# Side-chain preferences of an antibody against a *Pontibacter* DUF3221 protein

An asparagine on a long loop of the target lay at the centre of the binding site, with a tyrosine and a proline just after it and a glycine pair shortly before. The target was a DUF3221 domain-containing protein from *Pontibacter* sp. SGAir0037, and the binder was an antibody Fv. All structures and binding effects described here were inferred by computation, and none was observed experimentally.

Target sequence: MFSACSGENTNNRIPDTQPDIQGPISKLKRTAAKNGKSVATILVETVGGIESNYPKATITVDEKTIIQDQEGTILKPTHLREGLTAEVWFDEPVLESLPVQAHAAAVRITVE

Starting design: VH: QVQLQQSGADLVRPGASVKLSCTASGFNSTHLIIHWVKQRPEQGLEWIGRIEIKPGIAKYAPKFQDKATLTADTSSNTAYLQLSSLTSEDTAVYYCGRSWMIPSWGQGTTLTVSS VL: DIVMTQSQKLMSTSVGDRVSITCKASQIVDDALAWYQQKPGQSPKPLIYLASKRYTGVPDRFTGSGSGTDFTLTINNVQSDDLADYFCLQVKDLPNTFGAGTKLELK

Backbone model:
Amino acid sequence: MFSACSGENTNNRIPDTQPDIQGPISKLKRTAAKNGKSVATILVETVGGIESNYPKATITVDEKTIIQDQEGTILKPTHLREGLTAEVWFDEPVLESLPVQAHAAAVRITVE
Amino acid sequence: QVQLQQSGADLVRPGASVKLSCTASGFNSTHLIIHWVKQRPEQGLEWIGRIEIKPGIAKYAPKFQDKATLTADTSSNTAYLQLSSLTSEDTAVYYCGRSWMIPSWGQGTTLTVSS
Amino acid sequence: DIVMTQSQKLMSTSVGDRVSITCKASQIVDDALAWYQQKPGQSPKPLIYLASKRYTGVPDRFTGSGSGTDFTLTINNVQSDDLADYFCLQVKDLPNTFGAGTKLELK
């Protein structure tokens, strides 16, 4: 009995914590993919400021990143676009600059 | 909404040490950053340092490296400022602040160092 | 250390006026600059982040401008509730450093 593989929905989801930053994607750069893998770098500046840990971040998003829309639909880095509002959760490490530099563990975008 | 609750006012003698606390509530994030700031009467604000609650890494202003020790308890989202070898120059209000650009501040803790 | 200079310690104004408070950095800090308001006996209250962006809940009569080394906080249509100390903070480099503040009072 292998529950790990059958337990699909119980594992890879957006964290319950507050995002590290949220705001519009103001810049997006894509790296040419090899072996079908996509990497995007996004610049996010927070809106409102109060709820975010960081005011501005350059964030790497790749196939390891959990990406969803506000309805929970699973997305890929190729769905990211400048102007979309993003909530981003970082994993370690975070490089301490401004913008901070981080890798996204998860991203939730709002499609308008 | 995020609130920062600081420990109460303290009156201590010169030469002693004190440990001030700052607890974050209404904030559920793994990258909680807490700053500590000193304000003396009729003087400006001085940045003491900051700590990332997890993994507990602290950075200090050079002026405070031998005066202050920052620690944290991740289970309670609490940061601590320990001040050692207290003198009258340590009499001040001490604030904690949250996040990179400090959008949220605690209520402040008044420390009085008096013989 | 980056020194943040607020050249005016005290500014007198009248209700309805427009006031500009300046902050100058000794080195380039880009837009890593915040502004705060503090009243006697109270914690600082956030106004501006990233030099020009208002925190949620801050009235639009508060405007931040500038980048690099020269920054301005402008208060339009000053209200009696705006009488306070105002100070800047740079977060470009460690140690983070504050300006000494500008007190705004009524004429």

Residues were numbered sequentially along each chain, without an antibody numbering scheme. Each step was applied to, and compared with, the best design so far.

## 1. Light-chain L50->F

Light-chain L50->F likely made the binder much looser. The CDR-L2 leucine had rested against target P55 and K56. Phenylalanine kept these contacts and reached target L98, but light-chain T56 lost its hydrogen bonds to target G48, suggesting that the larger ring disturbed the neighbouring fit.

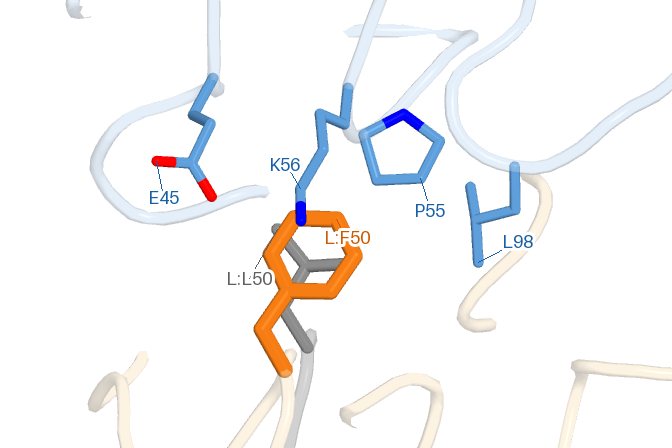
Light-chain L50->F beside target P55, K56 and L98, with the old side chain gray, the new one orange and target residues blue. Each close-up shows one of several predicted models, with close polar atoms joined by dashes; the text follows the consensus of the predictions, so the two can differ.

## 2. Heavy-chain G26->H, S99->I and P103->I

Together, heavy-chain G26->H, S99->I and P103->I yielded a binder predicted to match the starting design. The original residues had met target Q18 (faintly), N53 and I50, respectively, whereas no replacement made a lasting contact. New hydrogen bonds elsewhere, including one from heavy-chain R98 to target N53, may have compensated.

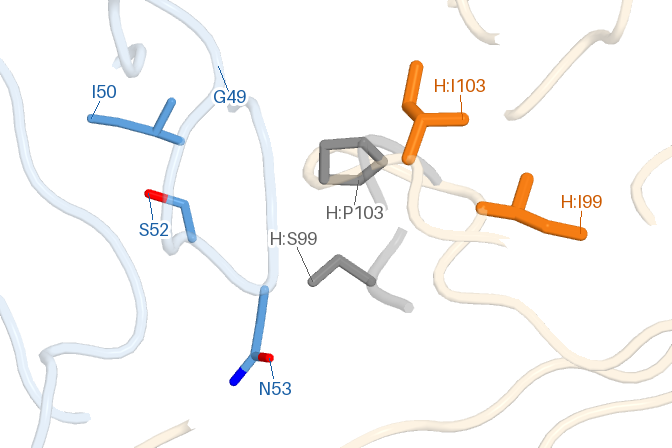
Heavy-chain P103->I and S99->I near target I50, S52 and N53.

## 3. Heavy-chain F27->L, N28->T and K59->R; light-chain Y49->K

Carrying heavy-chain F27->L, N28->T and K59->R with light-chain Y49->K, the modelled complex appeared far less stable. Heavy-chain F27 and N28 had engaged target Q18, heavy-chain K59 had paired with target E96, and light-chain Y49 had covered target T46, G48 and G49. The variant could not be placed reliably on the target, so its contacts offered no explanation.

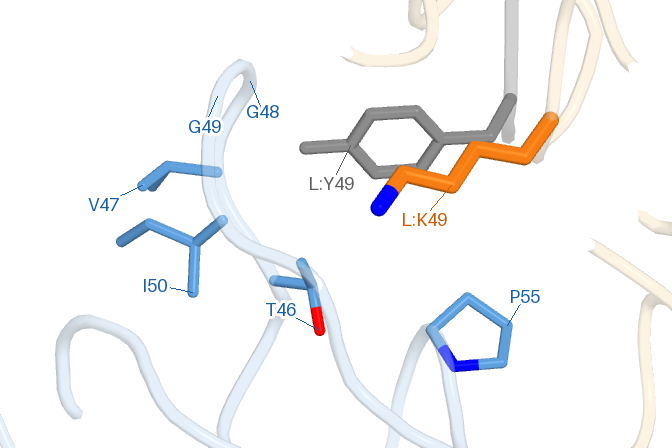
Light-chain Y49->K with target T46, G48 and G49.

## 4. Heavy-chain W100->M and M101->D; light-chain L94->F

Heavy-chain W100->M and M101->D with light-chain L94->F probably left the binder holding the target more tightly. In CDR-H3, methionine preserved tryptophan's backbone hydrogen bond to target N53 and its contacts with Y54, P55, E96 and V100, while also reaching L98. Aspartate stayed against target P55, and the CDR-L3 phenylalanine met target E96, which leucine had not. Broader packing was a plausible cause, although no mutation was isolated. All three were carried forward.

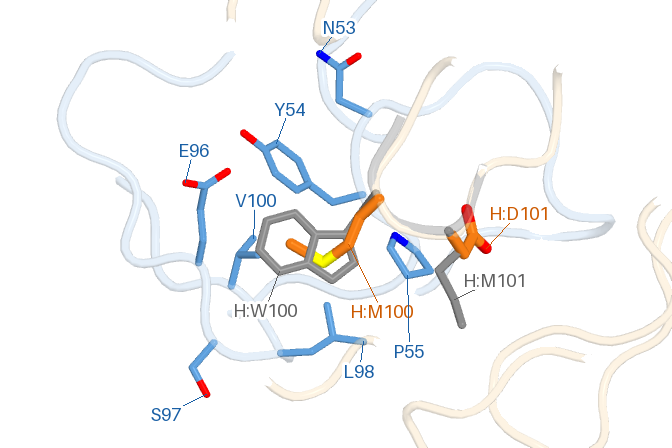
Heavy-chain W100->M and M101->D among target N53, Y54, P55 and L98.

## 5. Heavy-chain P55->L

Binding was computed for heavy-chain P55->L, which neither helped nor hurt. The CDR-H2 proline had only grazed target E92, whereas leucine lay against it. Salt bridges from heavy-chain K59 to target E96 and from heavy-chain R98 to target E51 disappeared, perhaps cancelling any benefit. The mutation was not kept at this step.

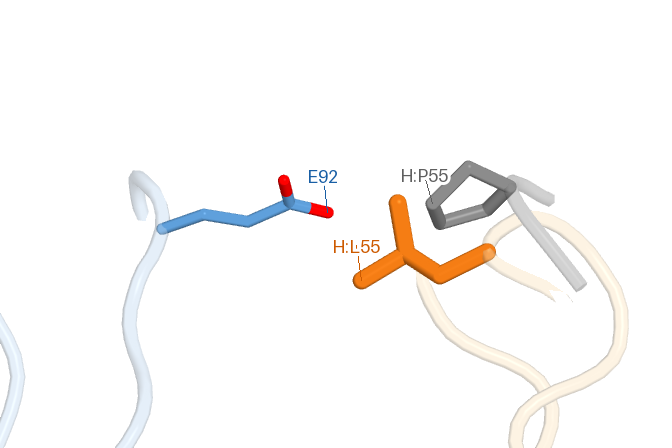
Heavy-chain P55->L beside target E92.

## 6. Heavy-chain P103->S

With heavy-chain P103->S, predicted binding improved over the best design so far. Proline in CDR-H3 had merely brushed target G49. Serine settled against target I50 and hydrogen-bonded to its backbone, as heavy-chain R98 now also did. A small polar residue seemed to suit this exposed backbone, since proline cannot donate a hydrogen bond and isoleucine had made no lasting contact in step 2. The serine was retained.

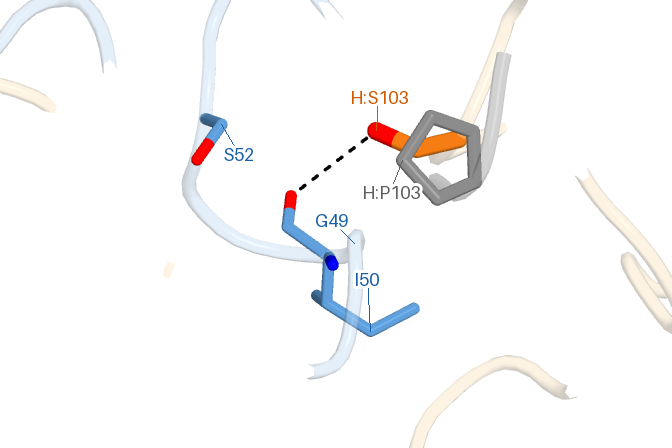
Heavy-chain P103->S near target G49, I50 and S52.

## 7. Light-chain Y49->P

Light-chain Y49->P likely loosened binding greatly. This framework tyrosine had lain across target T46, G48 and G49, hydrogen-bonding to the backbone of T46 and G48. Proline made no lasting contact, and heavy-chain R98 and S103 lost their hold on target I50. Glycines leave the backbone open to a flat ring, which probably helped to position the whole loop.

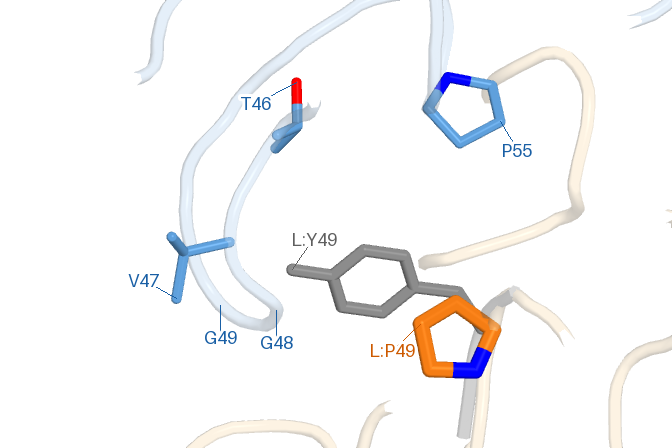
Light-chain Y49->P opposite target T46, G48 and G49.

## 8. Heavy-chain S99->T

Applied alone, heavy-chain S99->T yielded a binder predicted to be looser. Threonine kept serine's contact with target N53 and added one with E51. However, heavy-chain R98 exchanged its hydrogen bonds to the target I50 and S52 backbone for a salt bridge with E51, and heavy-chain S103 lost its bond to I50. This rearrangement may have been the cost, although bulk alone was a doubtful explanation, because isoleucine had been tolerated in the combination of step 2.

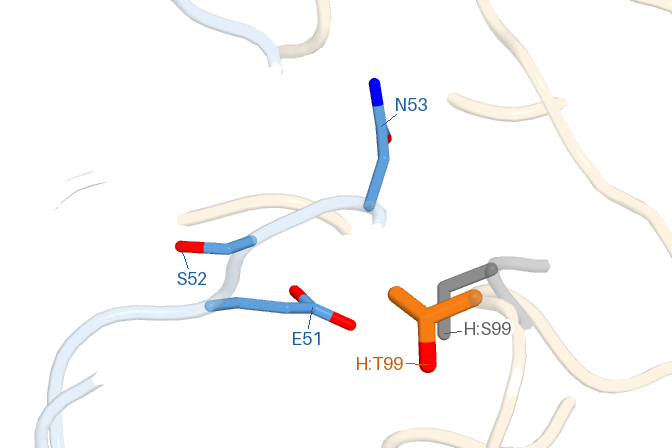
Heavy-chain S99->T beside target E51, S52 and N53.

## 9. Heavy-chain S99->D

Carrying heavy-chain S99->D, the modelled complex appeared much less stable. Aspartate still touched target N53, but heavy-chain H31, R98 and S103 lost backbone-mediated hydrogen bonds to target N53, S52 and I50, respectively. A carboxylate was probably ill suited to a position near target E51 and the loop's carbonyl oxygens.

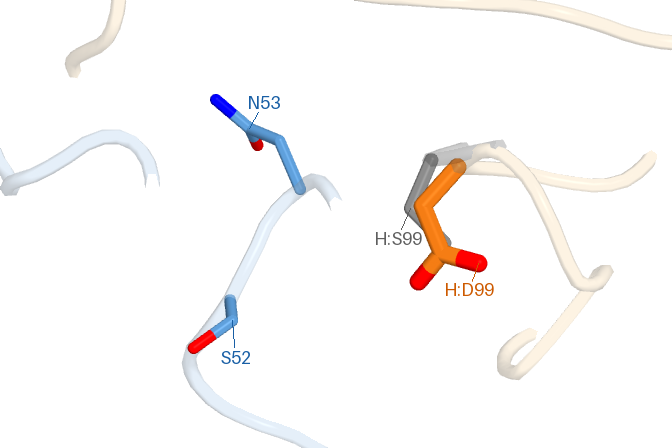
Heavy-chain S99->D beside target S52 and N53.

## 10. Light-chain Y49->F and L50->S

Light-chain Y49->F and L50->S probably left the binder attached less tightly. Phenylalanine preserved the packing over target T46, G48 and G49 but, lacking a hydroxyl, lost the hydrogen bonds. Serine scarcely reached target P55, whereas leucine had contacted E45, P55 and K56. Either loss could have accounted for the result.

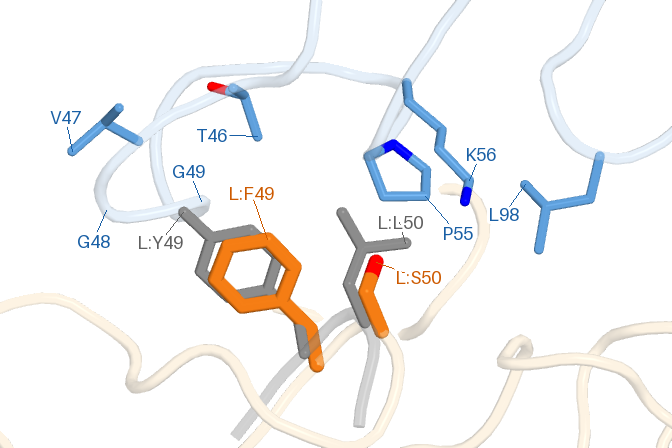
Light-chain Y49->F and L50->S near target T46, G48, P55 and K56.

## 11. Heavy-chain N28->I, I33->M, R50->K and S99->K

Binding was computed for heavy-chain N28->I, I33->M, R50->K and S99->K, which together hurt it severely. Methionine kept the contact with target Y54, and heavy-chain K50 kept the salt bridge with target E96. Heavy-chain K99 extended beyond target N53 to pair with E51. In CDR-H1, however, I28 lost asparagine's contacts with target T17 and Q18, while heavy-chain S29 and H31 lost hydrogen bonds to target N53 and D20. These losses may have outweighed the new charge pairing.

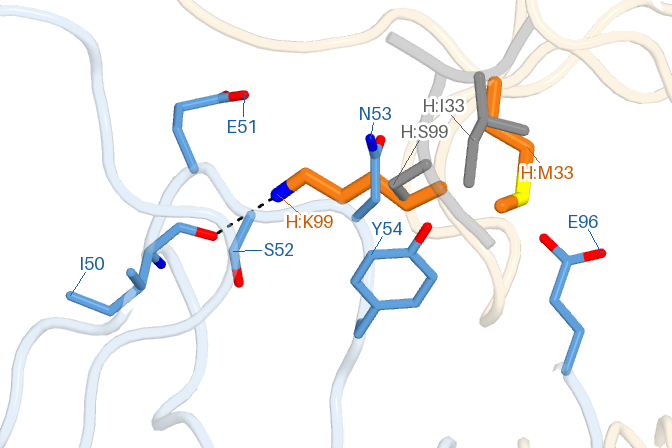
Heavy-chain S99->K and I33->M near target E51, N53 and Y54.

## 12. Heavy-chain N28->S; light-chain Y55->W

With heavy-chain N28->S and light-chain Y55->W, predicted binding deteriorated. Serine preserved the backbone pairing with target Q18 but no longer touched T17. In CDR-L2, tryptophan met target G48 in place of G49 and I50, and heavy-chain R98 and S103 also lost I50. The larger ring may have displaced this loop, although its effect was not isolated.

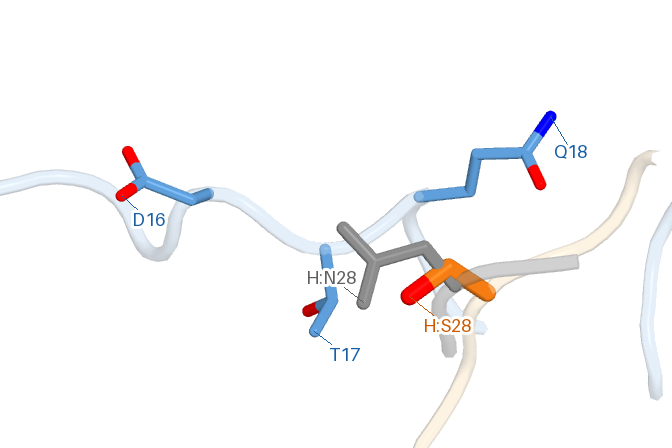
Heavy-chain N28->S beside target D16, T17 and Q18.

## 13. Heavy-chain P55->L; light-chain V91->I

Heavy-chain P55->L with light-chain V91->I likely made the binder tighter. Neither original residue had a lasting target contact. The leucine now grazed target E92, while the CDR-L3 isoleucine, one carbon larger than valine, reached target L98. Because the leucine alone had been neutral in step 5, this hydrophobic contact was the likelier cause, though that comparison used an earlier design. Both mutations were carried forward.

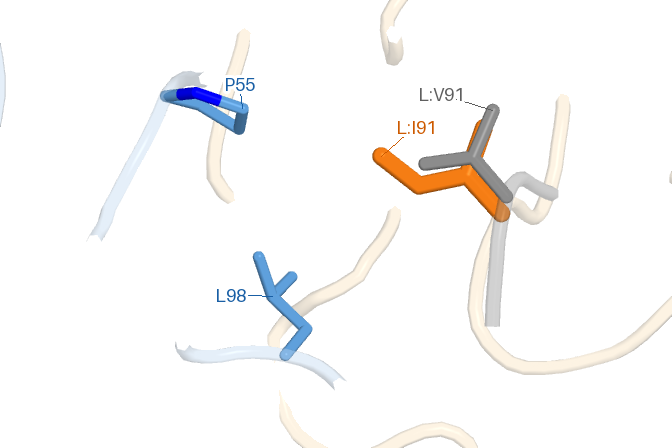
Light-chain V91->I near target P55 and L98.

## 14. Light-chain V29->I

Light-chain V29->I yielded a binder predicted to be equivalent to the best design so far. Neither residue at this CDR-L1 position engaged the target, so the extra carbon presumably had nothing to add. Valine was kept.

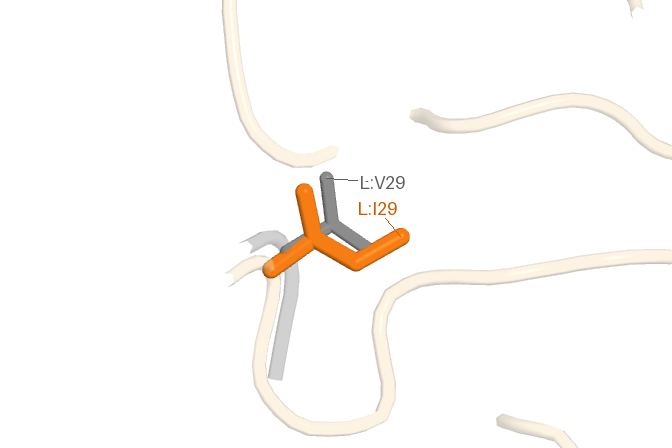
Light-chain V29->I, with no target residue close enough to be drawn.

## 15. Heavy-chain T30->K, E52->I and A58->T; light-chain Y55->F

Carrying heavy-chain T30->K, E52->I and A58->T with light-chain Y55->F, the modelled complex appeared more stable. The CDR-H1 threonine had only skimmed target T17 and D20, whereas lysine formed a salt bridge with target E92. Isoleucine removed a CDR-H2 negative charge and lightly touched target E96, while heavy-chain position 58 stayed out of contact. Phenylalanine kept tyrosine's packing against target G49 and I50. Better charge complementarity may have explained the gain, which came despite heavy-chain S103 losing its hydrogen bond to target I50. All four mutations were retained.

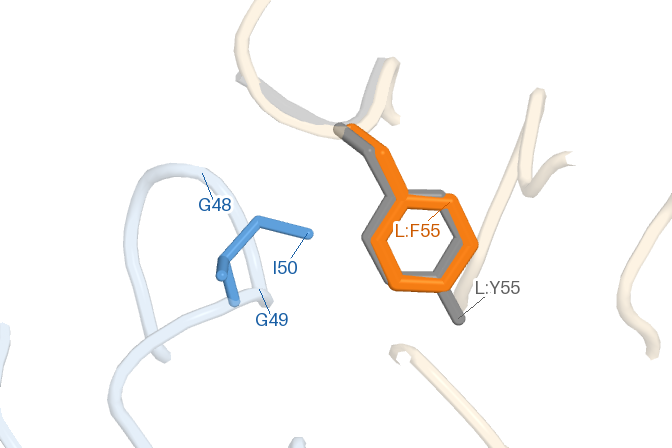
Light-chain Y55->F against target G48, G49 and I50.

## 16. Light-chain F55->Y

The reversion light-chain F55->Y probably left the binder holding the target about as tightly, and it was not adopted. Both rings lay against target G49 and I50. The hydroxyl therefore seemed dispensable, which pointed to the heavy-chain mutations as the source of the gain in step 15.

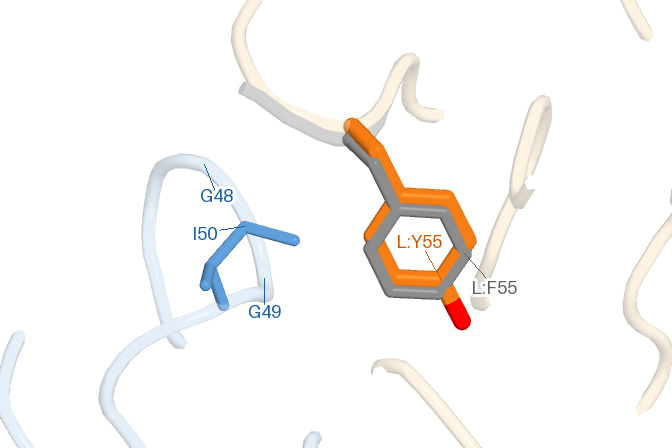
Light-chain F55->Y against target G48, G49 and I50.

## 17. Heavy-chain H31->T; light-chain Y49->T

Binding was computed for heavy-chain H31->T with light-chain Y49->T, and the pair hurt it. The CDR-H1 histidine had hydrogen-bonded to target D20 and E92 and nestled against Y54, F90 and V94. Its replacement engaged only target N53, keeping the backbone hydrogen bond. The light-chain threonine just brushed target T46 and P55, leaving the glycines uncovered. Both side chains seemed too short, but their effects could not be separated.

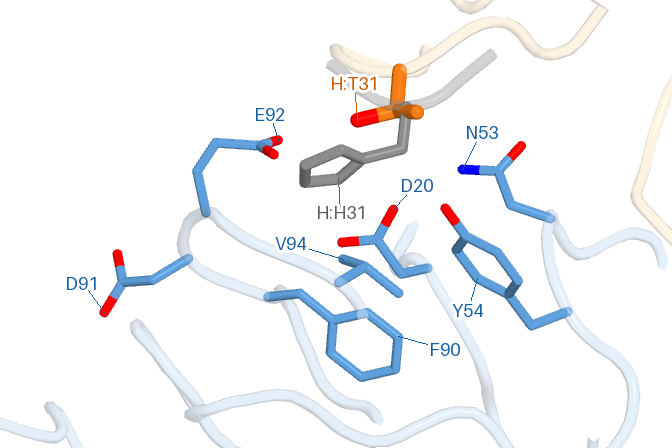
Heavy-chain H31->T among target D20, N53, Y54, F90, E92 and V94.

## What the predictions favoured

The best design overall came from step 15. It had a confidently modelled interface and was predicted to bind far better than the starting design.

Final design: VH: QVQLQQSGADLVRPGASVKLSCTASGFNSKHLIIHWVKQRPEQGLEWIGRIIIKLGITKYAPKFQDKATLTADTSSNTAYLQLSSLTSEDTAVYYCGRSMDISSWGQGTTLTVSS VL: DIVMTQSQKLMSTSVGDRVSITCKASQIVDDALAWYQQKPGQSPKPLIYLASKRFTGVPDRFTGSGSGTDFTLTINNVQSDDLADYFCLQIKDFPNTFGAGTKLELK

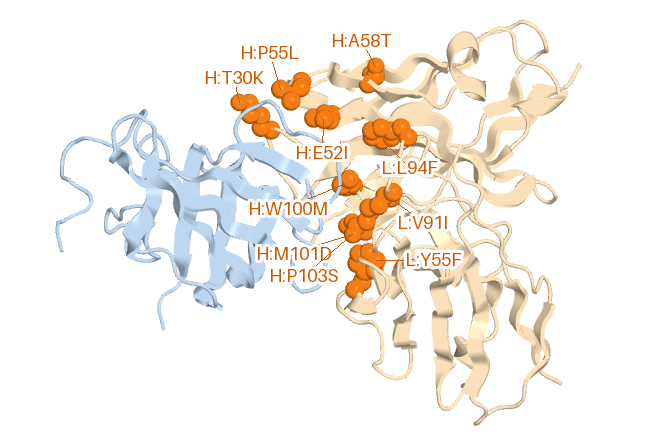
The whole final complex, with the target pale blue, the binder pale orange and the side chains that differ from the start as orange spheres.

The predictions favoured a close fit along the target loop from T46 to P55. Its glycine end was best served by tyrosine at light-chain 49, supplying both a ring and a hydroxyl, and by phenylalanine or tyrosine at light-chain 55. Leucine suited light-chain 50, against target P55 and K56. Around target I50 to N53, the preferred residues were serine at heavy-chain 99 and 103, with heavy-chain R98 bonding to the loop's backbone.

Beyond this loop, the favoured design placed heavy-chain H31 between target D20 and E92 and paired the backbone of heavy-chain N28 with target Q18. Hydrophobic heavy-chain M100 and light-chain I91 met target L98. Basic residues at heavy-chain 30 and 50 and light-chain 53 faced target E92, E96 and E45, respectively, while light-chain D31 paired with target K56. Several of these were never varied or changed only in combination, so their individual worth remained uncertain.

The predictions argued most directly against proline at light-chain 49, phenylalanine at light-chain 50, and aspartate or threonine at heavy-chain 99. Combinations that otherwise replaced light-chain Y49, shortened heavy-chain H31 or put tryptophan at light-chain 55 also fared worse. In general, added contacts were not favoured when they came at the expense of hydrogen bonds to the backbone of the target's central loop.